# Study guide: reading an antibody interface on a DUF2147 domain

## The starting complex

The target is a DUF2147 domain-containing protein from Acinetobacter. The binder is an antibody Fv, with a heavy chain (HC) and a light chain (LC). Both the structures and the verdicts on each swap come from a structure prediction model; nothing here is measured in a lab.

Target sequence: MKFKRILMGIISSTIACGVFAAPEWKIISKSDNGFIFFLDTNSVTNVSEVGYRQNKQFWVKELVVDDLEQDGLGVGDYRLNLLWINCSDDTFGGKAIAEYKKQKNGTFKHESYDSRSGYEVRMDPIIPGSVGESFVSHVCP

Starting binder: VH: EVQLVESGGGLVQPGGSLRLSCAASGFTLSGYAMSWVRQAPGKGLEWVSLIINEFFTSYADSVKGRFIISRDNSKNTLYLQMNSLRAEDTAVYYCARRGPGRAFDVWGQGTTVTVSS VL: DIQLTQSPSFLSASVGDRVTITCRASQGVGNRLAWYQQKPGKAPKLLIYGASNLQSGVPSRFSGSGSGTEFKLTISSLQPEDFATYYCQQVSIGQPPTFGQGTRLEIK

In silico complex, binder last:
């Protein structure tokens, strides 16, 4: 519910999905630089933007679990990444990204949001050993 | 103490390549959006590129397809790979950290790139 | 792209003067505007973020105002160390974060 409201309030009409189920976060990767990556398994859908409907889109949470310094995103803060993937050629790209900081009262403050038009999404091949391999294995048939 | 130190500038011929580095200290680079900004001699500031994470990078139109921003989180270092260099790429290149209000709150001292035949 | 135009491009003033630099955006940017100071041979230094918020360590004689398409940087009592070039920057979502052309402030 909070995720759907944030999506509707932050993400423009480029995400034209129907009624969304609540997020169902599944751990798909752990980074050695202090991040855990989660896929919202309920968010996987075909891109609705004309010209790009061969792509799937999905949300990935990038949770900070270790922070050696005192500022920026710290432990418990996260990024939400809206990613596109082409399962036919194993390419993917970033469509939008949002950052959230955990507050003392347990709520999250939206810190920033960045997005691009579909024609600006660069679809790059999966790099072996990268988190991108987890996207293919969990999102593509 | 928070610090950014650029290196890798130099003299290069048109069509050549050069890789700039920006070493960060006193903060974890992967927790911030990072940018390259350049300044041609006697000219103003020009934004070049931004990286938020490995999934989200962006470029000024003047450098798209030629420049690649990247980072190595294990080395706490930002990079700018510059290919197919042109005379108009001659500038001091700064790395900068994006802070509150999406403003650039920490800057390095810059490294000079000269593209000349 | 959002174009920023600063006025004046050049300003001569005396120590103690009140000076105002204007930045105009080609389209609305909300409060997503920053101001920087740059001295010759040095990196830019952030003064103001979010149109009106003073960066830590910046003297209180600096202030920012405005929203949408028109913004001002004001120095209430000019000091010798304030002679520099000043840049505005817009930081709108989904846009390249472009800079104004700069305003050079010189001693009269």
């Amino acid at each position: 519910m909070k995720f759907k409201r944030i999506l509707m309030g932050i993400i423009s009409s480029t995400i034209a999905c129907g009624v969304f189920a609540a997020p169902e976060w599944k751990i798909i990767s752990k980074s050695d630089n202090g991040f855990i990556f989660f896929l919202d398994t309920n968010s996987v859908t075909n891109v609705s933007e004309v010209g790009y409907r061969q792509n799937k889109q999905f949300w990935v949470k990038e949770l900070v679990v270790d922070d050696l310094e005192q500022d920026g995103l710290g432990v418990g803060d996260y990024r939400l990444n809206l990613l596109w993937i082409n399962c036919s050629d194993d390419t993917f790209g970033g469509k939008a990204i949002a950052e959230y900081k955990k507050q003392k009262n347990g709520t999250f403050k939206h810190e920033s949001y960045d997005s691009r038009s579909g024609y600006e999404v660069r679809m790059d091949p999966i790099i072996p050993g990268s988190v991108g391999e987890s996207f293919v294995s969990h999102v593509c048939p | 103490e928070v610090q950014l130190v650029e290196s890798g500038g130099g003299l290069v011929q048109p069509g050549g390549s050069l890789r700039l580095s920006c070493a960060a200290s006193g903060f974890t680079l992967s927790g911030y959006a990072m940018s390259w900004v350049r300044q041609a001699p006697g000219k103003g500031l020009e934004w070049v590129s931004l990286i938020i994470n490995e999934f989200f990078t962006s470029y000024a139109d003047s450098v798209k397809g030629r420049f690649i921003i990247s980072r190595d989180n294990s080395k706490n270092t930002l990079y700018l790979q510059m290919n197919s260099l042109r005379a108009e790429d001659t500038a001091v290149y700064y790395c900068a950290r994006r802070g509150p209000g999406r403003a650039f709150d920490v800057w390095g001292q810059g490294t000079t790139v000269t593209v000349s035949s | 792209d959002i174009q920023l135009t600063q006025s004046p491009s050049f300003l001569s003033a005396s120590v103690g003067d009140r000076v105002t630099i204007t930045c105009r955006a080609s389209q609305g940017v909300g409060n997503r505007l920053a101001w920087y100071q740059q001295k010759p041979g040095k990196a830019p230094k952030l003064l103001i973020y979010g149109a009106s918020n003073l960066q830590s360590g910046v003297p209180s004689r600096f202030s920012g105002s405005g929203s949408g398409t028109e913004f001002k940087l004001t120095i209430s009592s000019l000091q010798p160390e304030d002679f520099a070039t000043y840049y505005c920057q817009q930081v709108s979502i989904g846009q390249p974060p472009t800079f104004g052309q700069g305003t050079r402030l010189e001693i009269k």

Residues are numbered sequentially along each chain. H1 to H3 and L1 to L3 are the binding loops of HC and LC.

In the starting model, H2 sits at the centre. HC F55 fills a greasy pocket made by target F37, N81, L83, F92, V131 and F135, while HC F56 lies against target A96, I97, D114, S115 and R116. H1 reaches the target loop around E69, D71 and G72, mostly through HC Y32. In H3, HC R98 and R102 form salt bridges with target D114. LC contributes little beyond I93 in L3, which rests on target Y113 and D114. This design is the first baseline.

## Loops H1, H2 and L3

What happens when the first candidate combines HC G26D and Y32N in H1 with HC F56I in H2?

Prediction: this is a far poorer predicted binder, and the baseline stays. HC G26 has no steady target contact, but Y32 hydrogen-bonds to the backbone of target D71 and G72, and F56 covers target A96, I97 and their neighbours. With the swaps, the model can no longer place these three residues reliably. Losing two aromatic side chains at once probably matters, though the candidate cannot say which swap does the harm.

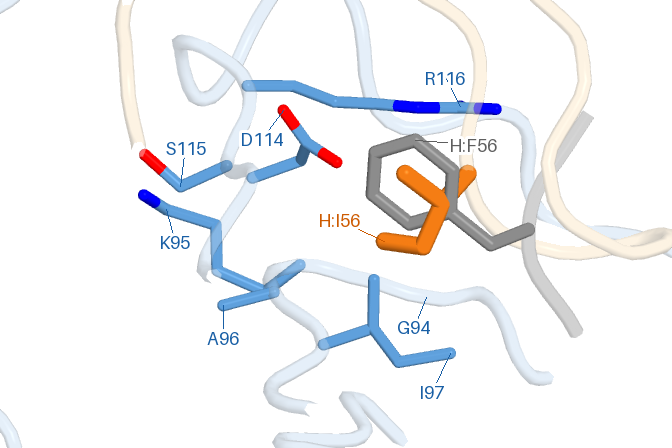
Close-up of HC F56I, with the old side chain gray, the new one orange, and target residues G94, K95, A96, I97, D114, S115 and R116 blue. Only one of the repeated predictions is pictured each time, with dashes for its possible hydrogen bonds; the text follows the consensus of the predictions, so the two can differ.

What if HC G31R in H1 is paired with LC G94L in L3?

Prediction: the modelled interface improves, and this candidate becomes the baseline. HC G31 offers only a backbone hydrogen bond to target L73. R31 forms salt bridges with target D66 and D71 and lies along F35, E69 and L73. LC G94 hardly meets the target, whereas L94 rests on target I97, D114 and S115. The binder also settles in a slightly different position. A positive charge among acidic target residues is a likely benefit, but the two swaps are not separated.

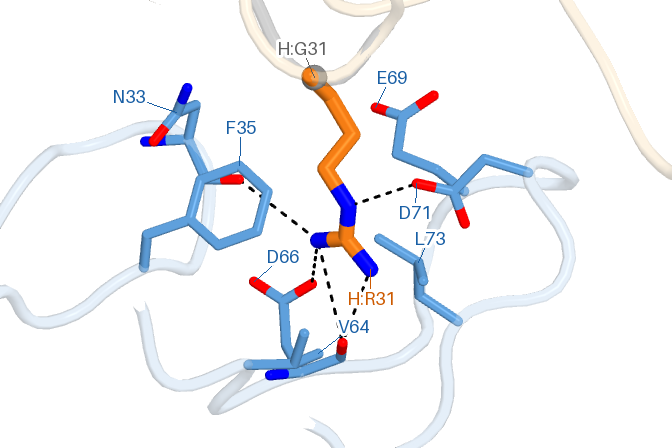
Close-up of HC G31R, with the old binder laid onto the new pose and target residues N33, F35, V64, D66, E69, D71 and L73 drawn.

How does a candidate with HC E54P in H2 plus LC I93L and Q95K in L3 compare?

Prediction: it comes out about level, so the baseline stays. HC E54 makes only slight contact with target F92 and V131; P54 touches F37 instead. LC L93 keeps every contact of I93. LC K95 keeps a hydrogen bond to the backbone of target S115 and adds a salt bridge with D114, while HC S58 loses its hydrogen bond to target R116. The contacts do not explain why the extra salt bridge brings no visible gain.

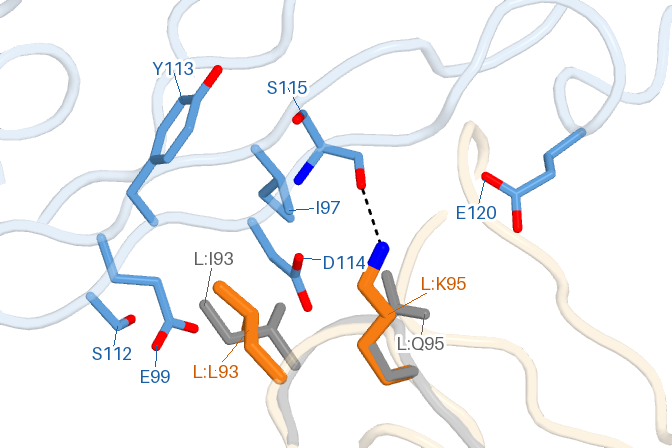
Close-up of LC I93L and Q95K, with target residues I97, E99, S112, Y113, D114, S115 and E120 drawn.

## Loop H2 and its neighbours

What does HC F56R in H2 do alongside HC R102H in H3?

Prediction: the modelled interface deteriorates badly, and the baseline stays. In the current baseline, HC F56 lies on target N81, G94, K95, A96 and I97; R56 gives that up and sits near target R116. HC R102 has a salt bridge with target E99 and a hydrogen bond to S112, while H102 merely grazes E99. The binder's position changes too. Two positive charges side by side are probably unfavorable, although R102H may share the blame.

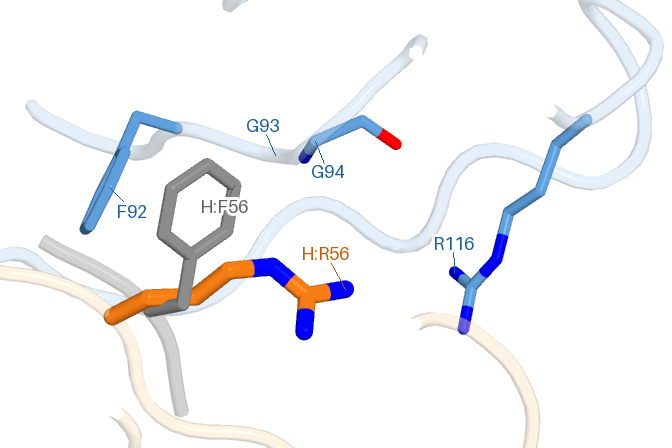
Close-up of HC F56R, with the old binder laid onto the new pose and target residues F92, G93, G94 and R116 drawn.

Can H1 take HC F27M and S30L while H2 takes HC Y59H?

Prediction: together they are expected to hurt, and the baseline stays. HC F27 touches target E69 only lightly, and M27 does the same. HC S30 hydrogen-bonds to target N33 through both backbone and side chain; L30 keeps contact with N33 but neither bond. HC Y59 rests on target R122, and H59 mostly loses it. A leucine side chain cannot hydrogen-bond, which may be part of the cost.

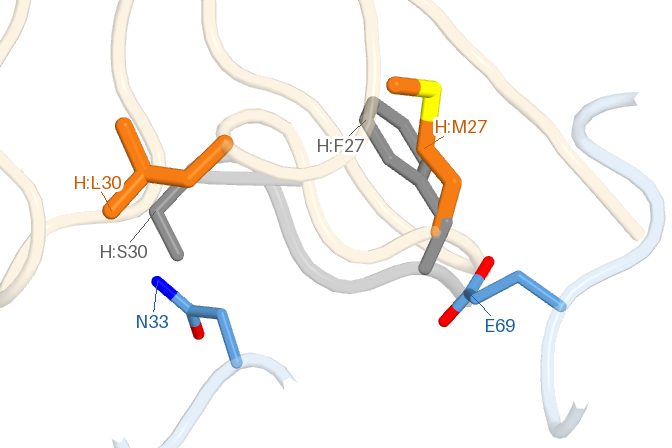
Close-up of HC S30L and F27M, with target residues N33 and E69 drawn.

What about HC T28Y in H1 with HC F56H in H2?

Prediction: a poorer predicted binder, so the baseline is unchanged. HC T28 hydrogen-bonds to target E69 and touches N33; Y28 only brushes L68. HC H56 gains a hydrogen bond to target N81 but keeps just G94 and I97 from the surface F56 covered. Histidine's smaller, more polar ring may suit this patch less well, but the loss at T28 is an equally open explanation.

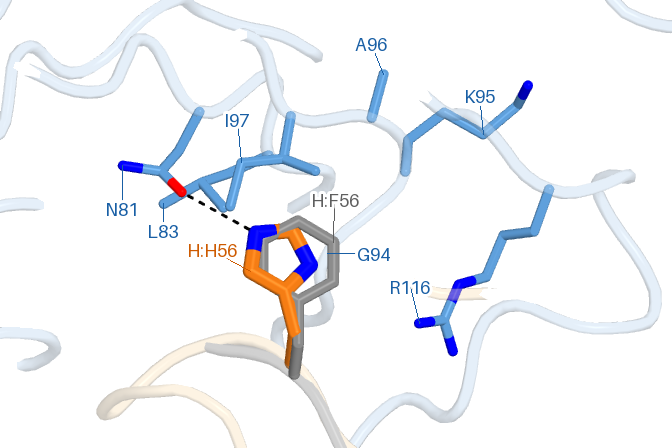
Close-up of HC F56H, with target residues N81, L83, G94, K95, A96, I97 and R116 drawn.

Does a negative charge at the same H2 position, HC F56E, work with LC L94I in L3?

Prediction: no; it is expected to hurt greatly, and the baseline holds. HC E56 makes a salt bridge with target R116 but loses F56's contacts with N81, G94, K95, A96 and I97. LC I94 keeps the contacts of L94 and adds R116, so suspicion falls on F56E without proof. One salt bridge probably does not repay the lost aromatic surface.

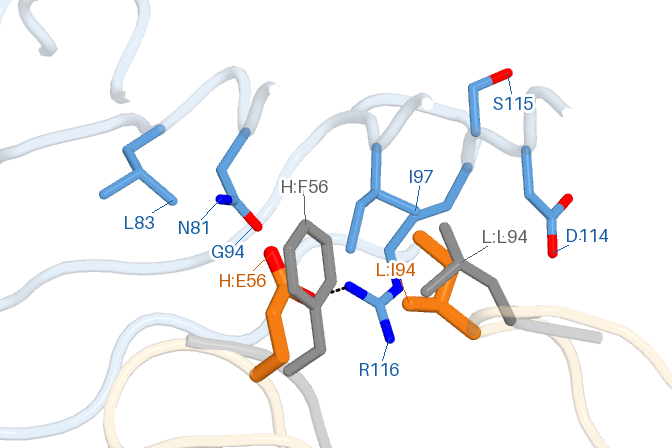
Close-up of HC F56E and LC L94I, with target residues N81, L83, G94, I97, D114, S115 and R116 drawn.

What follows from HC S58A in H2 and LC Q95P in L3?

Prediction: the modelled interface deteriorates, and the baseline stays. HC S58 hydrogen-bonds to target R116, and LC Q95 to the backbone of target S115. A58 is left with a faint touch on R116, and P95 has no steady contact. Neither new side chain can hydrogen-bond, a plausible reason for the decline, though the two losses come together.

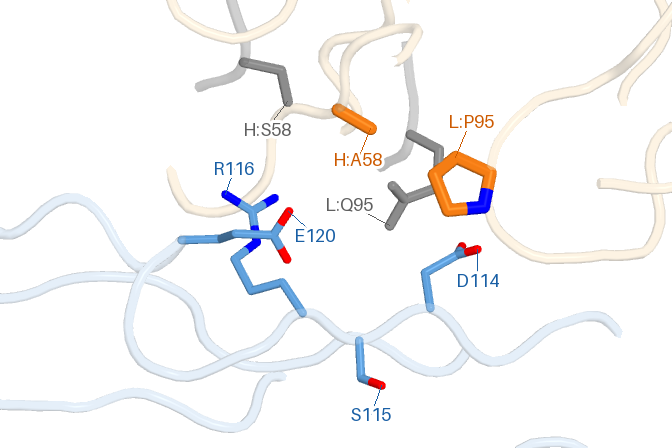
Close-up of LC Q95P and HC S58A, with target residues D114, S115, R116 and E120 drawn.

Would larger and smaller greasy side chains serve, as HC Y32W in H1 and HC F56L in H2?

Prediction: this candidate is a poorer predicted binder and is not carried forward. HC W32 keeps the hydrogen bond to target E69 and contact with Q70 and D71, but loses Y32's hydrogen bond to the backbone of Q70. HC L56 still meets target G94 and I97 but leaves N81, K95 and A96. Leucine's lack of a flat ring may matter, but W32 could also contribute.

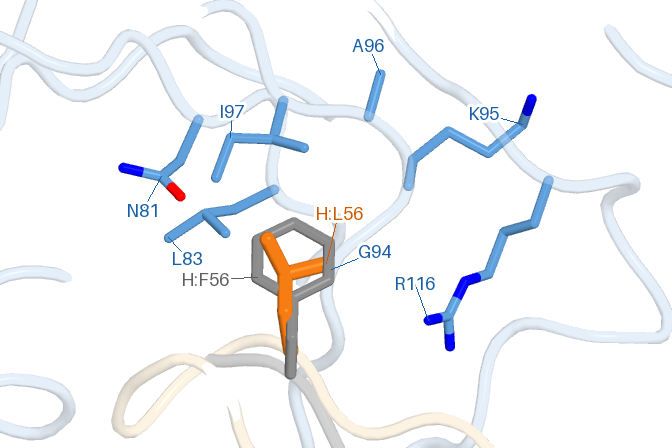
Close-up of HC F56L, with target residues N81, L83, G94, K95, A96, I97 and R116 drawn.

What if HC E54Y and F56D in H2 join LC L94N in L3?

Prediction: the outcome is far worse, and the baseline remains. Before the swaps, HC F56 and LC L94 both cover target I97, while HC E54 has little contact. Afterwards, the model gives no trustworthy placement for any of the three new residues. Swapping two greasy side chains for polar ones likely weakens the hold on I97, but no single swap can be singled out.

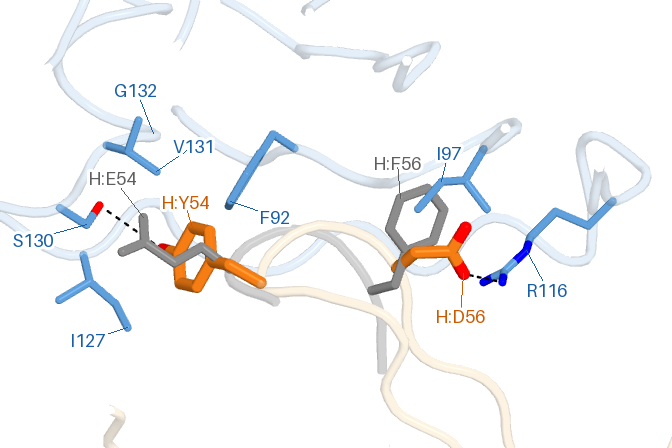
Close-up of HC F56D and E54Y, with target residues F92, I97, R116, I127, S130, V131 and G132 drawn.

## Loops H3 and L3

How does HC P100R in H3 fare with LC I93K in L3?

Prediction: it is a better predicted binder and becomes the baseline. HC P100 has only a slight touch on target Q70, while R100 hydrogen-bonds to it. LC I93 rests on target I97, E99, S112, Y113 and D114, yet K93 has no steady contact. HC T28 also loses its hydrogen bonds to target E69, while HC I52 gains contact with R79 and I97. With gains and losses mixed, the contacts do not settle which swap helps.

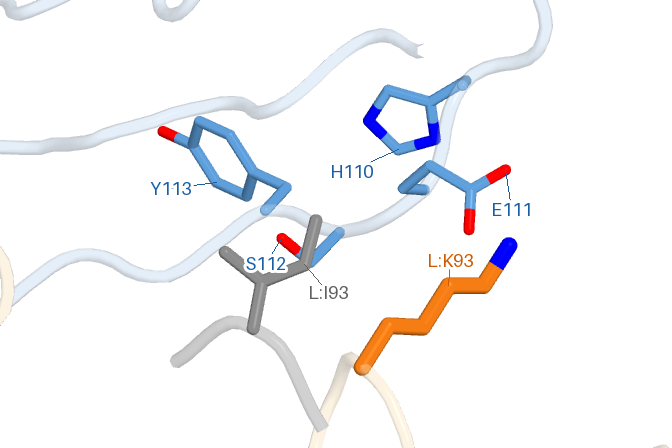
Close-up of LC I93K, with the old binder laid onto the new pose and target residues H110, E111, S112 and Y113 drawn.

What do HC F56Y in H2, HC R102Y in H3 and LC K93I in L3 do together?

Prediction: the modelled interface improves again, and this candidate is the new baseline. HC Y56 keeps F56's contacts with target A96, I97, D114 and R116, adds G94, and hydrogen-bonds to D114, R116 and the backbone of S115. HC Y102 trades R102's salt bridge with target E99 for a hydrogen bond. LC I93 regains contact, now with target E99, E111 and S112. Tyrosine's mix of ring and hydroxyl probably suits position 56, but the three swaps share the credit.

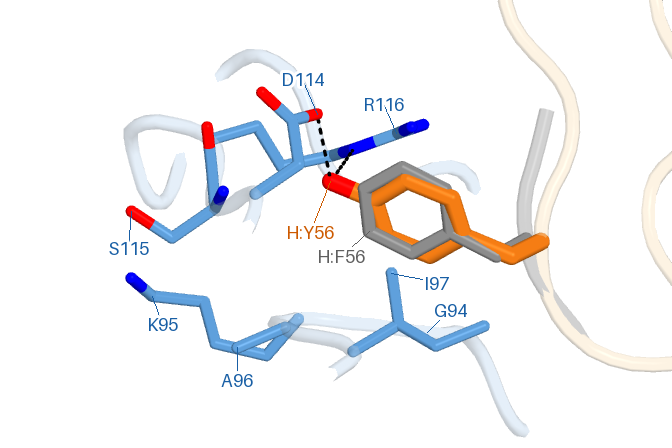
Close-up of HC F56Y, with target residues G94, K95, A96, I97, D114, S115 and R116 drawn.

## The H1 and H2 edge

Can HC S30F in H1 and HC I52L in H2 add greasy contact?

Prediction: they are expected to hurt severely, and the baseline stays. HC S30 holds target N33 by backbone and side-chain hydrogen bonds; F30 only skims N33 and F35. HC L52 keeps target R79 but loses I97. In L3, LC Q95 also drops its hydrogen bonds to target S112 and the backbone of Y113. Phenylalanine's inability to hydrogen-bond through its side chain may contribute, but I52L is not excluded.

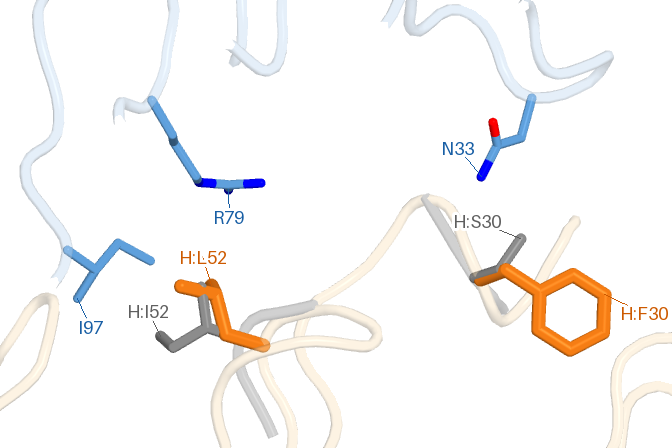
Close-up of HC I52L and S30F, with target residues N33, R79 and I97 drawn.

What becomes of H1 with HC T28L and Y32R?

Prediction: this is a far poorer predicted binder, and the baseline stands. HC T28 touches target N33 and hydrogen-bonds to E69; L28 has no steady contact. HC Y32 reaches target E69, Q70 and D71, while R32 keeps only D71, including a hydrogen bond to its backbone. Leucine cannot replace threonine's polar contact, a likely part of the loss.

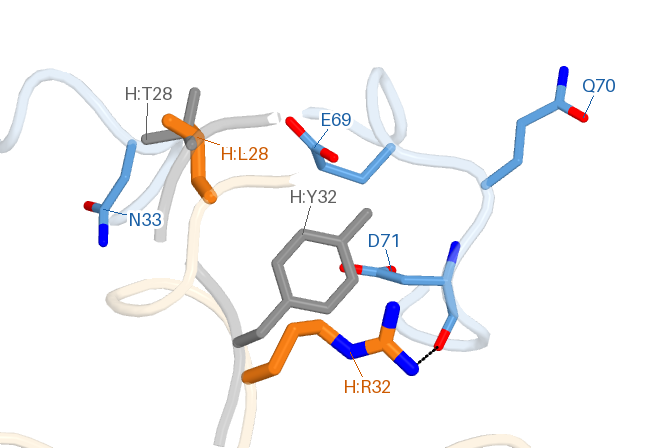
Close-up of HC Y32R and T28L, with target residues N33, E69, Q70 and D71 drawn.

## What this target wants from a binder

The best design overall is the baseline that holds after the last candidate. It carries HC G31R, F56Y, P100R and R102Y plus LC G94L, with LC I93 back as it began, and is predicted to bind far better than the start.

Final binder: VH: EVQLVESGGGLVQPGGSLRLSCAASGFTLSRYAMSWVRQAPGKGLEWVSLIINEFYTSYADSVKGRFIISRDNSKNTLYLQMNSLRAEDTAVYYCARRGRGYAFDVWGQGTTVTVSS VL: DIQLTQSPSFLSASVGDRVTITCRASQGVGNRLAWYQQKPGKAPKLLIYGASNLQSGVPSRFSGSGSGTEFKLTISSLQPEDFATYYCQQVSILQPPTFGQGTRLEIK

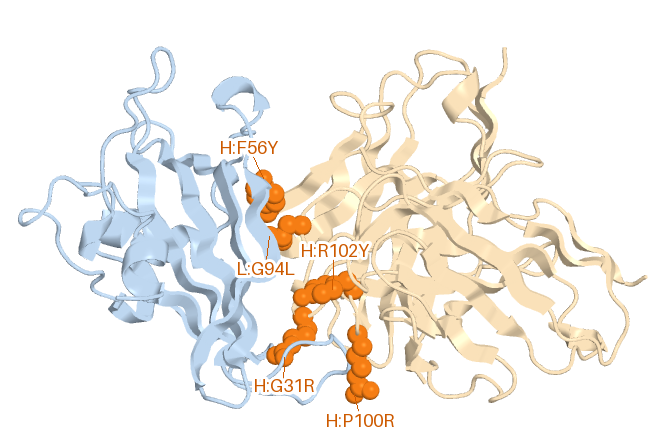
The whole final complex, with the target pale blue, the binder pale orange, and the side chains that differ from the start as orange spheres.

The predictions favor a broad aromatic side chain at HC 56, ideally tyrosine, against target G94, A96, I97, D114 and R116. Every candidate with I, L, H, R, E or D there falls behind, and the charged ones fall far behind, though each carries other swaps. HC F55, never varied, fills the neighbouring greasy pocket.

In H1, they favor arginine at HC 31, facing target D66 and D71, though its gain arrives with LC G94L. Tyrosine at HC 32 is worth keeping, since N, W and R all appear in weaker candidates. Small polar residues at HC 28 and S30 also look sensible near target E69 and N33; bulkier or greasy replacements are best avoided. The T28 bond to E69 is not decisive, however, as one improved candidate lacks it.

Around the edges, HC I52 and LC L94 suit the surface near target I97, but evidence for each is tied to other swaps. LC Q95 tolerates lysine in a level candidate, while proline appears in a weaker one. LC 93 remains unresolved, because both I93K and K93I occur in improved candidates. The same caution applies to HC P100R and R102Y, which never stand alone.